The starting design is a 74-residue minibinder that rests its first two helices against a mostly helical patch on its target, a carboxymuconolactone decarboxylase-like domain-containing protein from Mycobacteriales.

Starting design: DAFDESFRAEVLDYFGDASRETQRAAFRYFARELRQARANGLSEERFRRQTRDLYDAFRALGFSDEELDELARQ

Target: MTNENGQRAAAGLATMRGMLGPEVVERLTKRNEIAPNWHRWTTEVLFGDAWQGADLDLRTRSMITVAALIPLSFPRELGLHMRGALHNGVTIEELAAIIQHVGFYAGWPAAGQSLNILTEIASETVDDHVS

Predicted complex (target, then binder):
């Protein structure tokens, strides 16, 4: 019989590694002494359960997550999820479209800041694929 | 790569105090995911490298290769 706790932990860890990279995963999976369940809930519930739902695929979940973060004051988290979205098959063009669309509802300054972040990320991707 | 040199430390940190049953379930999931990646176009070289890294991580938890091979078939 399969242990659901181990399965959720493995799924969460695998998803985080693909989307966020090993350095971020190491930071997020460390036990926090003040909030000792934080790392487990991040890994096993957020990424290991919510992100595994069949109702929305990983690509769609990434687009929604990016859209939700654009109007918030969390530029580091936004950048991490833009990179995660690229990993999950969202394109630079789609992310730019999301930013501009959300900007009409959330404010042009927030969209502008988000576009600056995307531009920085896109310059890294071009460097990796220069032909 | 999904499973690289840093993976060992992450497995030890996250699963080191977990029950043996939890560790086995986690390995089965990782092994299944790696097989799926191979089927979806992961190169033979990257598959071999990632398989080595996956096995190294769980050997560090005390698993034998025979045990891991058995779990990988599930």
């Amino acid at each position: 019989m399969t242990n659901e706790n181990g399965q959720r932990a493995a799924a969460g860890l695998a998803t985080m590694r693909g989307m966020l990279g090993p350095e971020v995963v190491e930071r997020l999976t460390k036990r926090n002494e003040i909030a000792p369940n934080w790392h487990r809930w991040t890994t096993e519930v957020l990424f290991g359960d919510a992100w595994q739902g069949a109702d929305l695929d990983l690509r769609t979940r990434s687009m929604i997550t990016v859209a939700a973060l654009i109007p918030l004051s969390f530029p580091r988290e936004l950048g991490l999820h833009m990179r995660g979205a690229l990993h999950n098959g969202v394109t630079i063009e789609e992310l730019a479209a999301i930013i501009q669309h959300v900007g009409f509802y959330a404010g042009w300054p927030a969209a502008g800041q988000s576009l600056n972040i995307l531009t920085e990320i896109a310059s890294e991707t071009v460097d990796d694929h220069v032909s | 790569d999904a499973f690289d040199e840093s993976f060992r430390a992450e497995v030890l940190d996250y699963f080191g105090d977990a029950s043996r049953e939890t560790q086995r379930a986690a390995f089965r999931y990782f092994a299944r995911e790696l097989r799926q990646a191979r089927a979806n176009g992961l190169s033979e070289e990257r598959f071999r490298r990632q398989t080595r890294d996956l096995y190294d991580a769980f050997r560090a938890l005390g698993f034998s290769d025979e045990e891991l091979d058995e779990l990988a078939r599930q």

On the binder's first helix, Tyr14 lies among the target's Ala9, Thr29, His39 and Thr43 and hydrogen-bonds to its Glu44. The binder's Ala2, Asp4, Phe7 and Glu10 gather around target Arg17, while its second helix runs along the target from Asn3 to Leu13. All structures and effects on binding here are computed, not measured. Every swap is made in the binder, on the best version so far, called the working design.

Does combining Ser6→Ile, Glu10→Leu and Glu33→Asp improve binding, or is it a liability?

Prediction: Neither; it is about neutral, so the starting design stays. Leu10 trades a salt bridge with target Arg17 for packing against target Val25. Ile6 meets the target's Pro22, Glu23 and Glu26, and Asp33 hydrogen-bonds to its His87. The binder shifts, losing further bonds to target Arg17 and Glu44, so gains and losses may cancel.

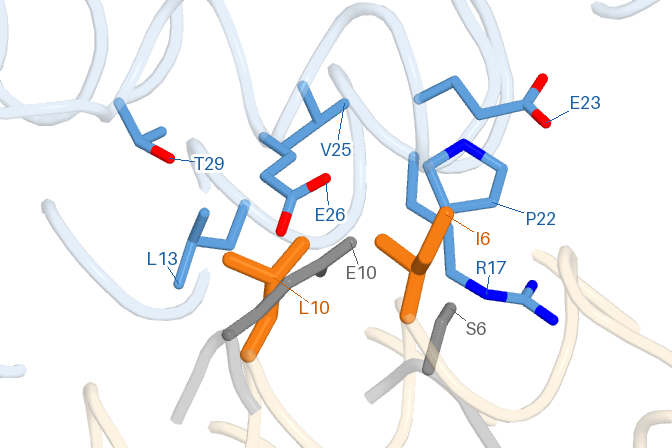
Glu10→Leu and Ser6→Ile near target Arg17, Pro22 and Val25, with old side chains gray, new ones orange and target residues blue. The close-ups each come from a single predicted structure, whose polar contacts are dashed; some don't hold up in repeat predictions, and the text doesn't count them.

What is the net effect on binding of Tyr14→Phe with Ala25→Lys?

Prediction: A net loss. The mutant has no reliable pose, so its contacts are unknown. Phenylalanine lacks the hydroxyl that can bond to target Glu44, and lysine adds bulk and charge beside target Asn3 and Gly6. Either could be responsible.

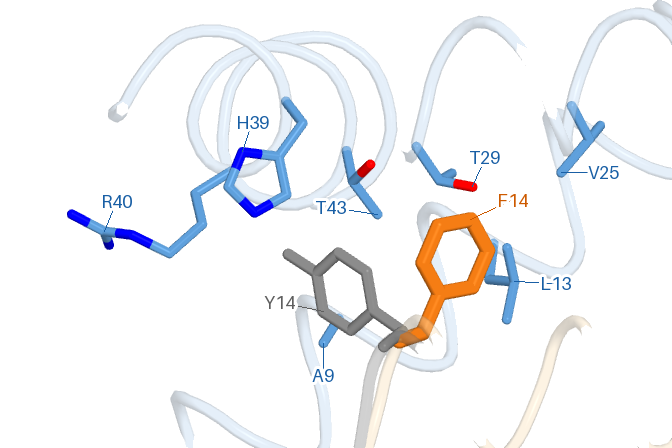
Tyr14→Phe overlaid on the starting pose, among target Ala9, Thr29, His39 and Thr43.

Would Ala2→Leu, Glu21→Asp and Thr22→Asp hurt how the binder sticks to the target?

Prediction: No, they should help greatly, and this becomes the working design. Leu2 keeps the backbone hydrogen bond to target Arg17 and adds packing against that residue and target Ala14. Positions 21 and 22 let go of target Asn3, but Asp22 bonds to the backbone of target Gly6, and binder Ser6 gains a bond to target Arg17. Added nonpolar contact and new hydrogen bonds plausibly share the credit.

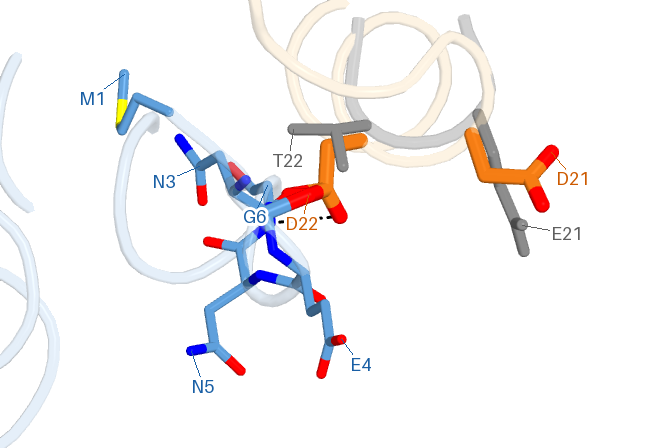
Thr22→Asp and Glu21→Asp beside the target's Met1 and Asn3 through Gly6.

Would Glu10→Asp with Phe15→Asn strengthen the binder's grip?

Prediction: No, it weakens the grip sharply, leaving no dependable pose. Aspartate keeps Glu10's charge but may be too short to reach target Arg17. Asparagine puts a polar amide where Phe15 covered the target's nonpolar Ala9 and Leu13.

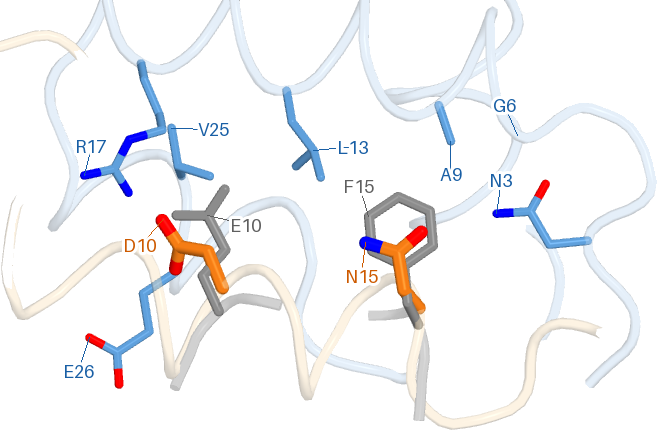
Phe15→Asn and Glu10→Asp overlaid on the working design's pose, near target Ala9, Leu13 and Arg17.

Consider Tyr14→Pro with Asp22→Asn. Does the pair raise, lower or preserve binding?

Prediction: It lowers binding greatly, and the binder's placement becomes uncertain. Proline removes the ring lying against target Leu13, Thr29 and Thr43, and tends to disrupt helices. That seems more drastic than losing Asp22's charge near target Gly6, though the two effects cannot be separated.

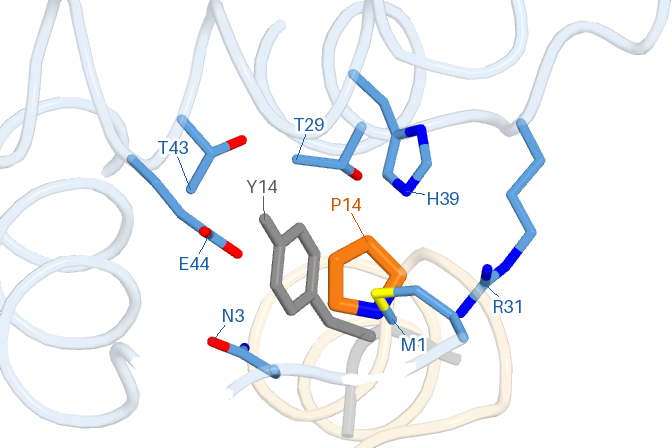
Tyr14→Pro superimposed on the working design's pose, near target Thr29, Thr43 and Glu44.

In the model, do Leu2→Gln, Tyr14→Asn and Ala26→Ser tighten or loosen the complex?

Prediction: They loosen it severely, and no convincing arrangement emerges. Each swap makes a target-facing position more polar. Asn14 is probably too small to reproduce tyrosine's packing and its bond to target Glu44, while Gln2 may suit target Ala14 less well than leucine does.

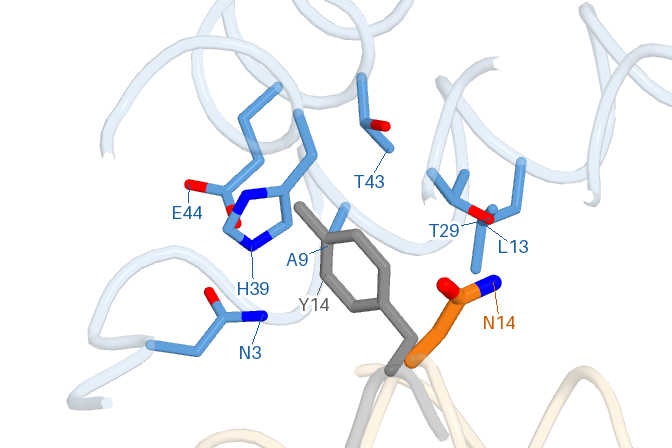
Tyr14→Asn placed on the working design's pose, among target Leu13, Thr29, Thr43 and Glu44.

Does Ala26→Val with Phe30→Trp improve binding, or is it a liability?

Prediction: It is a major liability, with no trustworthy pose. In the working design, Ala26 grazes target Gly6 and Ala10, and Phe30 rests against target Ala10 and Leu13. Both replacements are hydrophobic but larger, so crowding is a reasonable guess.

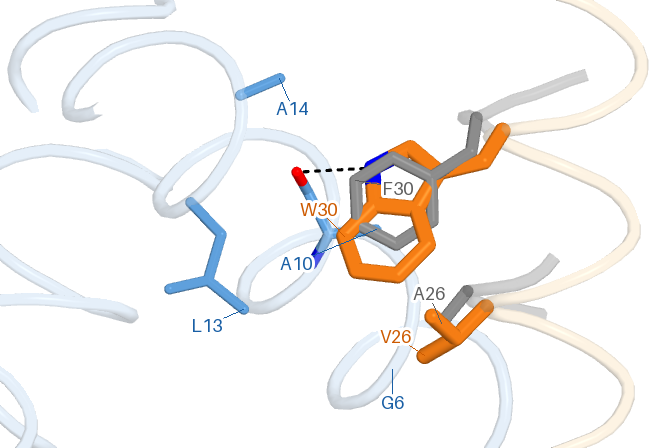
Phe30→Trp and Ala26→Val facing target Gly6, Ala10, Leu13 and Ala14.

What is the net effect of giving the working design Phe7→Asp and Phe30→Met?

Prediction: A large loss in binding, and the mutant cannot be placed reliably. Phe7's ring lay against target Arg17, and Phe30's against target Ala10 and Leu13. An acid might attract arginine, but neither it nor flexible methionine offers the same broad, flat surface.

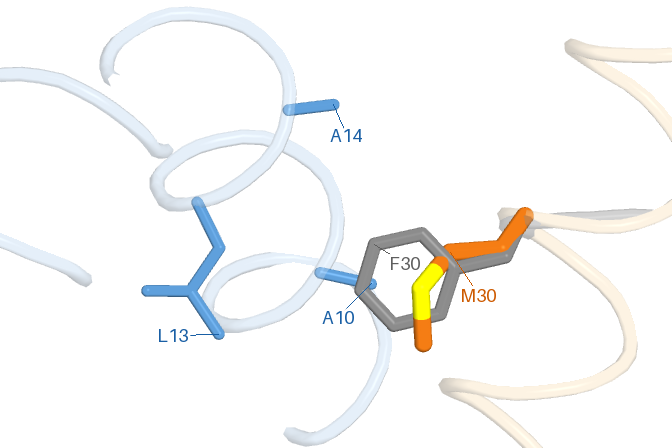
Phe30→Met overlaid on the working design's pose, opposite target Ala10, Leu13 and Ala14.

Would Ala25→Ser and Ala26→Gln hurt how the binder sticks?

Prediction: Yes, badly, with no clear binding position remaining. Both alanines sit by target Gly6, whose lack of a side chain lets helices approach closely. Larger, polar groups may not fit there, or may be costly to hide from water.

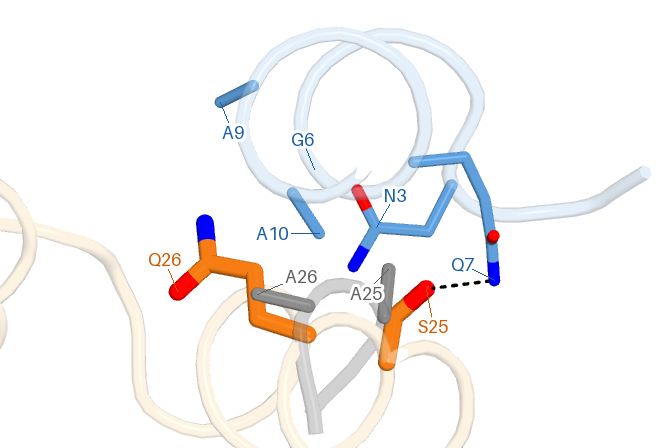
Ala25→Ser and Ala26→Gln beside target Gly6, Gln7 and Ala10.

Would Glu10→Leu with Phe30→Ala strengthen the hold on the target?

Prediction: No, the hold is far weaker and the pose unresolved. Leucine cannot form Glu10's salt bridge to target Arg17, and alanine lacks the ring that covered target Ala10 and Leu13. Leu10 was tolerated earlier, albeit in different company, so suspicion leans toward the loss of Phe30.

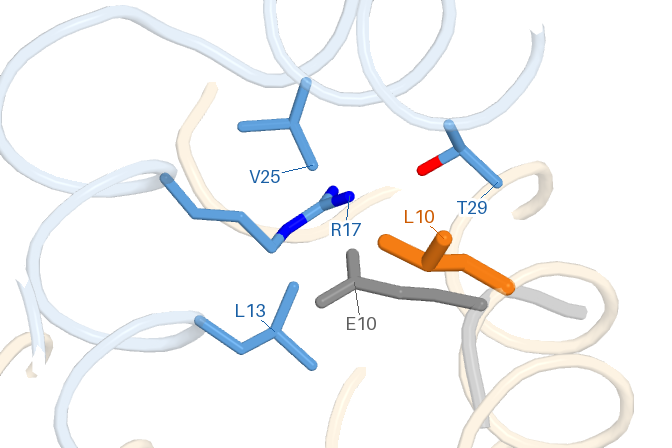
Glu10→Leu near target Leu13, Arg17, Val25 and Thr29.

Consider Ala18→Ser with Asp22→Ser. Does this raise, lower or preserve binding?

Prediction: It raises binding, and both swaps join the working design. Position 18 makes no lasting contact before or after. Ser22 gives up aspartate's bond to target Gly6 and only brushes that region, while binder Glu10 gains contact with target Val25. These changes do not readily explain the improvement.

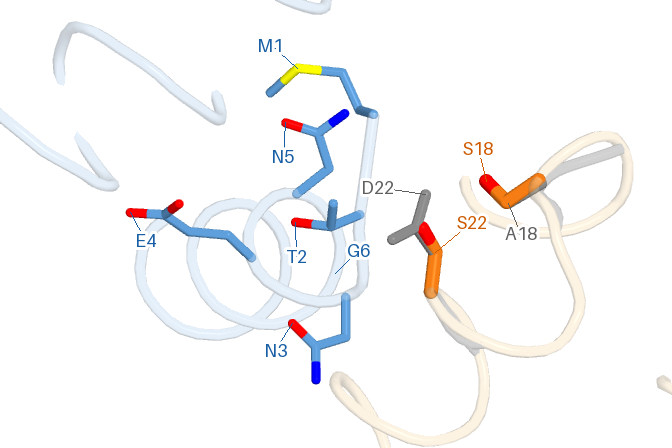
Asp22→Ser and Ala18→Ser with the target's Met1 through Gly6.

In the model, do Leu2→Trp and Arg28→Ala tighten or loosen the complex?

Prediction: They loosen it. Trp2 loses leucine's hold on target Ala14 and Arg17, while position 28 has no stable contact either way, which points tentatively to the tryptophan. Binder Phe30 also slips off target Leu13, and new contacts from binder Phe7, Tyr14 and Phe15 apparently do not compensate.

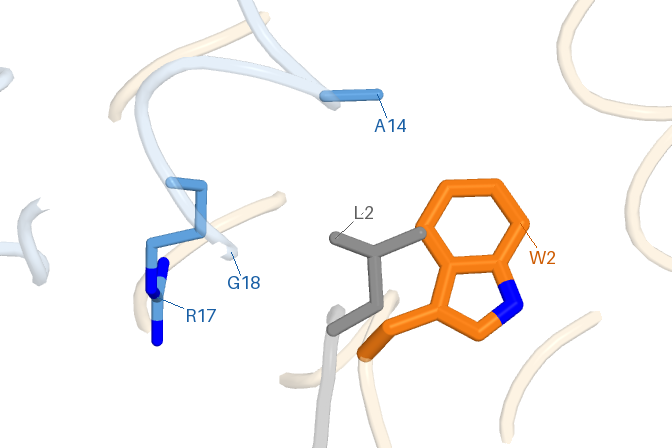
Leu2→Trp beside target Ala14, Arg17 and Gly18.

Does Asp13→Ser with Ser22→Asn improve binding, or is it a liability?

Prediction: It is a serious liability. Asn22 gains hydrogen bonds to the backbone of target Asn3, Glu4 and Gly6. However, Asp13's salt bridge and backbone hydrogen bond to target Arg31 disappear, as does binder Asp17's bridge to the same arginine, and binder Tyr14 leaves target Thr29. Releasing the arginine probably outweighs the new bonds.

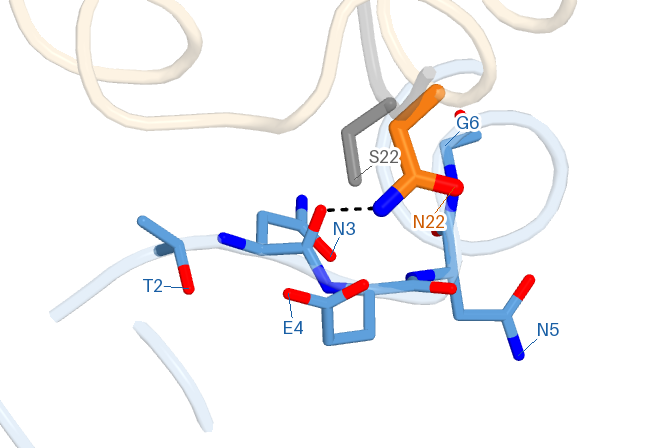
Ser22→Asn alongside the target's Thr2 through Gly6.

What is the net effect on binding of Ser6→Val, Glu10→Asp and Phe30→Arg?

Prediction: A steep loss, without a credible pose. Valine cannot make serine's side-chain hydrogen bond to target Arg17, and aspartate shortens the acid reaching toward it. Arg30 brings charge to the nonpolar patch at target Ala10 and Leu13. Any of these could contribute.

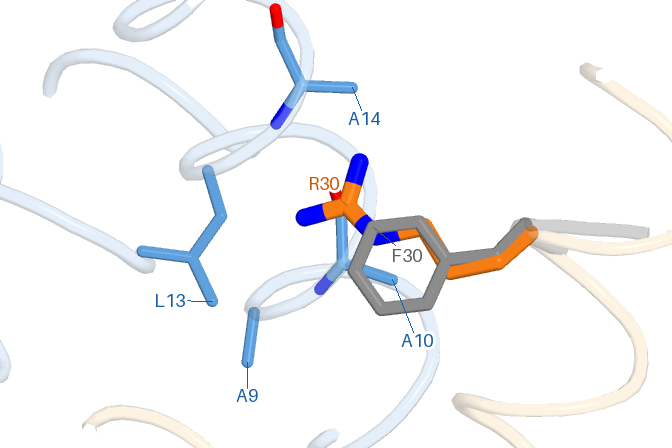
Phe30→Arg superimposed on the working design's pose, facing target Ala10, Leu13 and Ala14.

Would Tyr14→Ala and Ala25→Met hurt how the binder sticks?

Prediction: Yes, a great deal. Tyrosine's broad packing and its bond to target Glu44 shrink to a faint touch on target Leu13, while Met25 meets target Gln7 instead of Gly6. The binder shifts, and its Asp4 and Ser6 lose their bonds to target Arg17, suggesting that local changes can unsettle the wider interface.

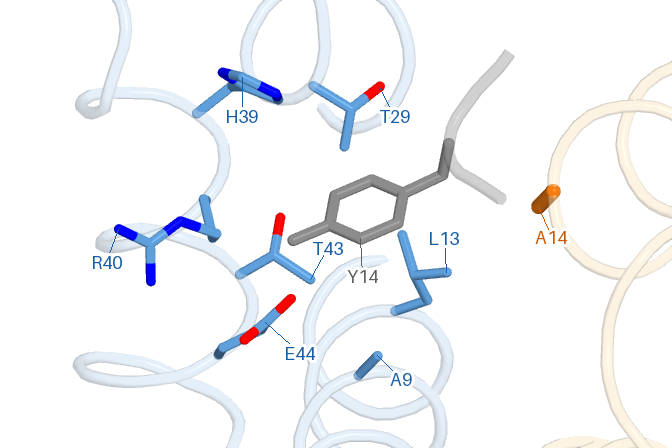
Tyr14→Ala among target Leu13, Thr29, His39, Thr43 and Glu44.

Would Tyr29→Glu with Glu33→Ile strengthen the binder's grip?

Prediction: Yes, it strengthens binding, and both swaps are kept. Glu29 retains tyrosine's contacts with target Ala10 and Ala11 and also reaches target Gln7. Ile33 lightly touches target Ala10, Ala11 and Ala14, where glutamate had no regular contact, and binder Ser22 gains a bond to the backbone of target Gly6. A nonpolar residue at position 33 may better suit this alanine-rich face, although neither swap is tested alone.

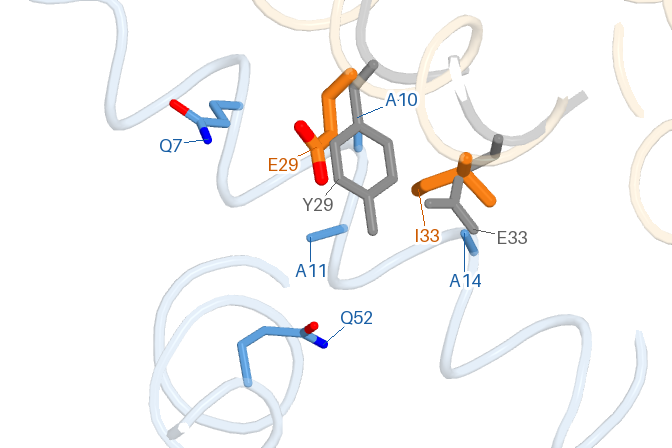
Tyr29→Glu and Glu33→Ile near target Gln7, Ala10, Ala11 and Ala14.

This mutant is the best overall and is predicted to bind far better than the start. It carries Ala2→Leu, Ala18→Ser, Glu21→Asp, Thr22→Ser (by way of aspartate), Tyr29→Glu and Glu33→Ile.

Final design: DLFDESFRAEVLDYFGDSSRDSQRAAFREFARILRQARANGLSEERFRRQTRDLYDAFRALGFSDEELDELARQ

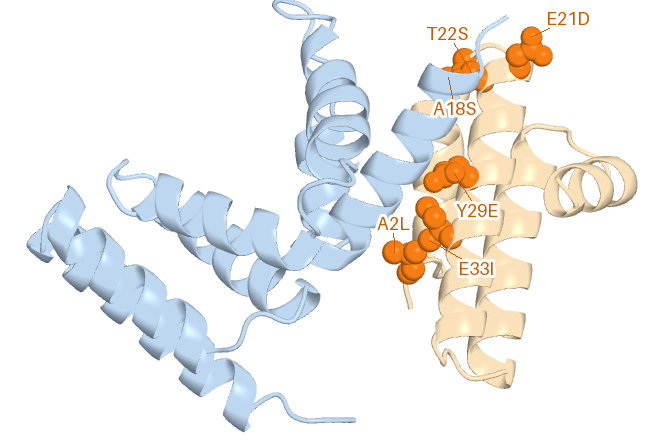
The whole final complex, with the target pale blue, the binder pale orange and side chains that differ from the start as orange spheres.

The predictions favor a binder with an aromatic center: Tyr14 packing broadly and bonding to target Glu44, and Phe15 and Phe30 covering the target's Ala9, Ala10 and Leu13. Around that center, they favor engaging the target's arginines. Target Arg17 takes the binder's acidic Asp4 and Glu10, the hydroxyl of Ser6, the ring of Phe7 and the backbone of Leu2, whose side chain covers target Ala14. Target Arg31 pairs with the binder's Asp13 and Asp17. Along the binder's second helix, the favored pattern is a small hydrogen-bonding residue at 22, alanines at 25 and 26, and glutamate at 29 together with isoleucine at 33.

Because the swaps come in groups, lessons about single positions remain inferences. With that caution, the predictions argue against replacing the binder's central aromatic residues, enlarging its alanines opposite target Gly6, putting tryptophan at its position 2, or removing the acid at its position 13.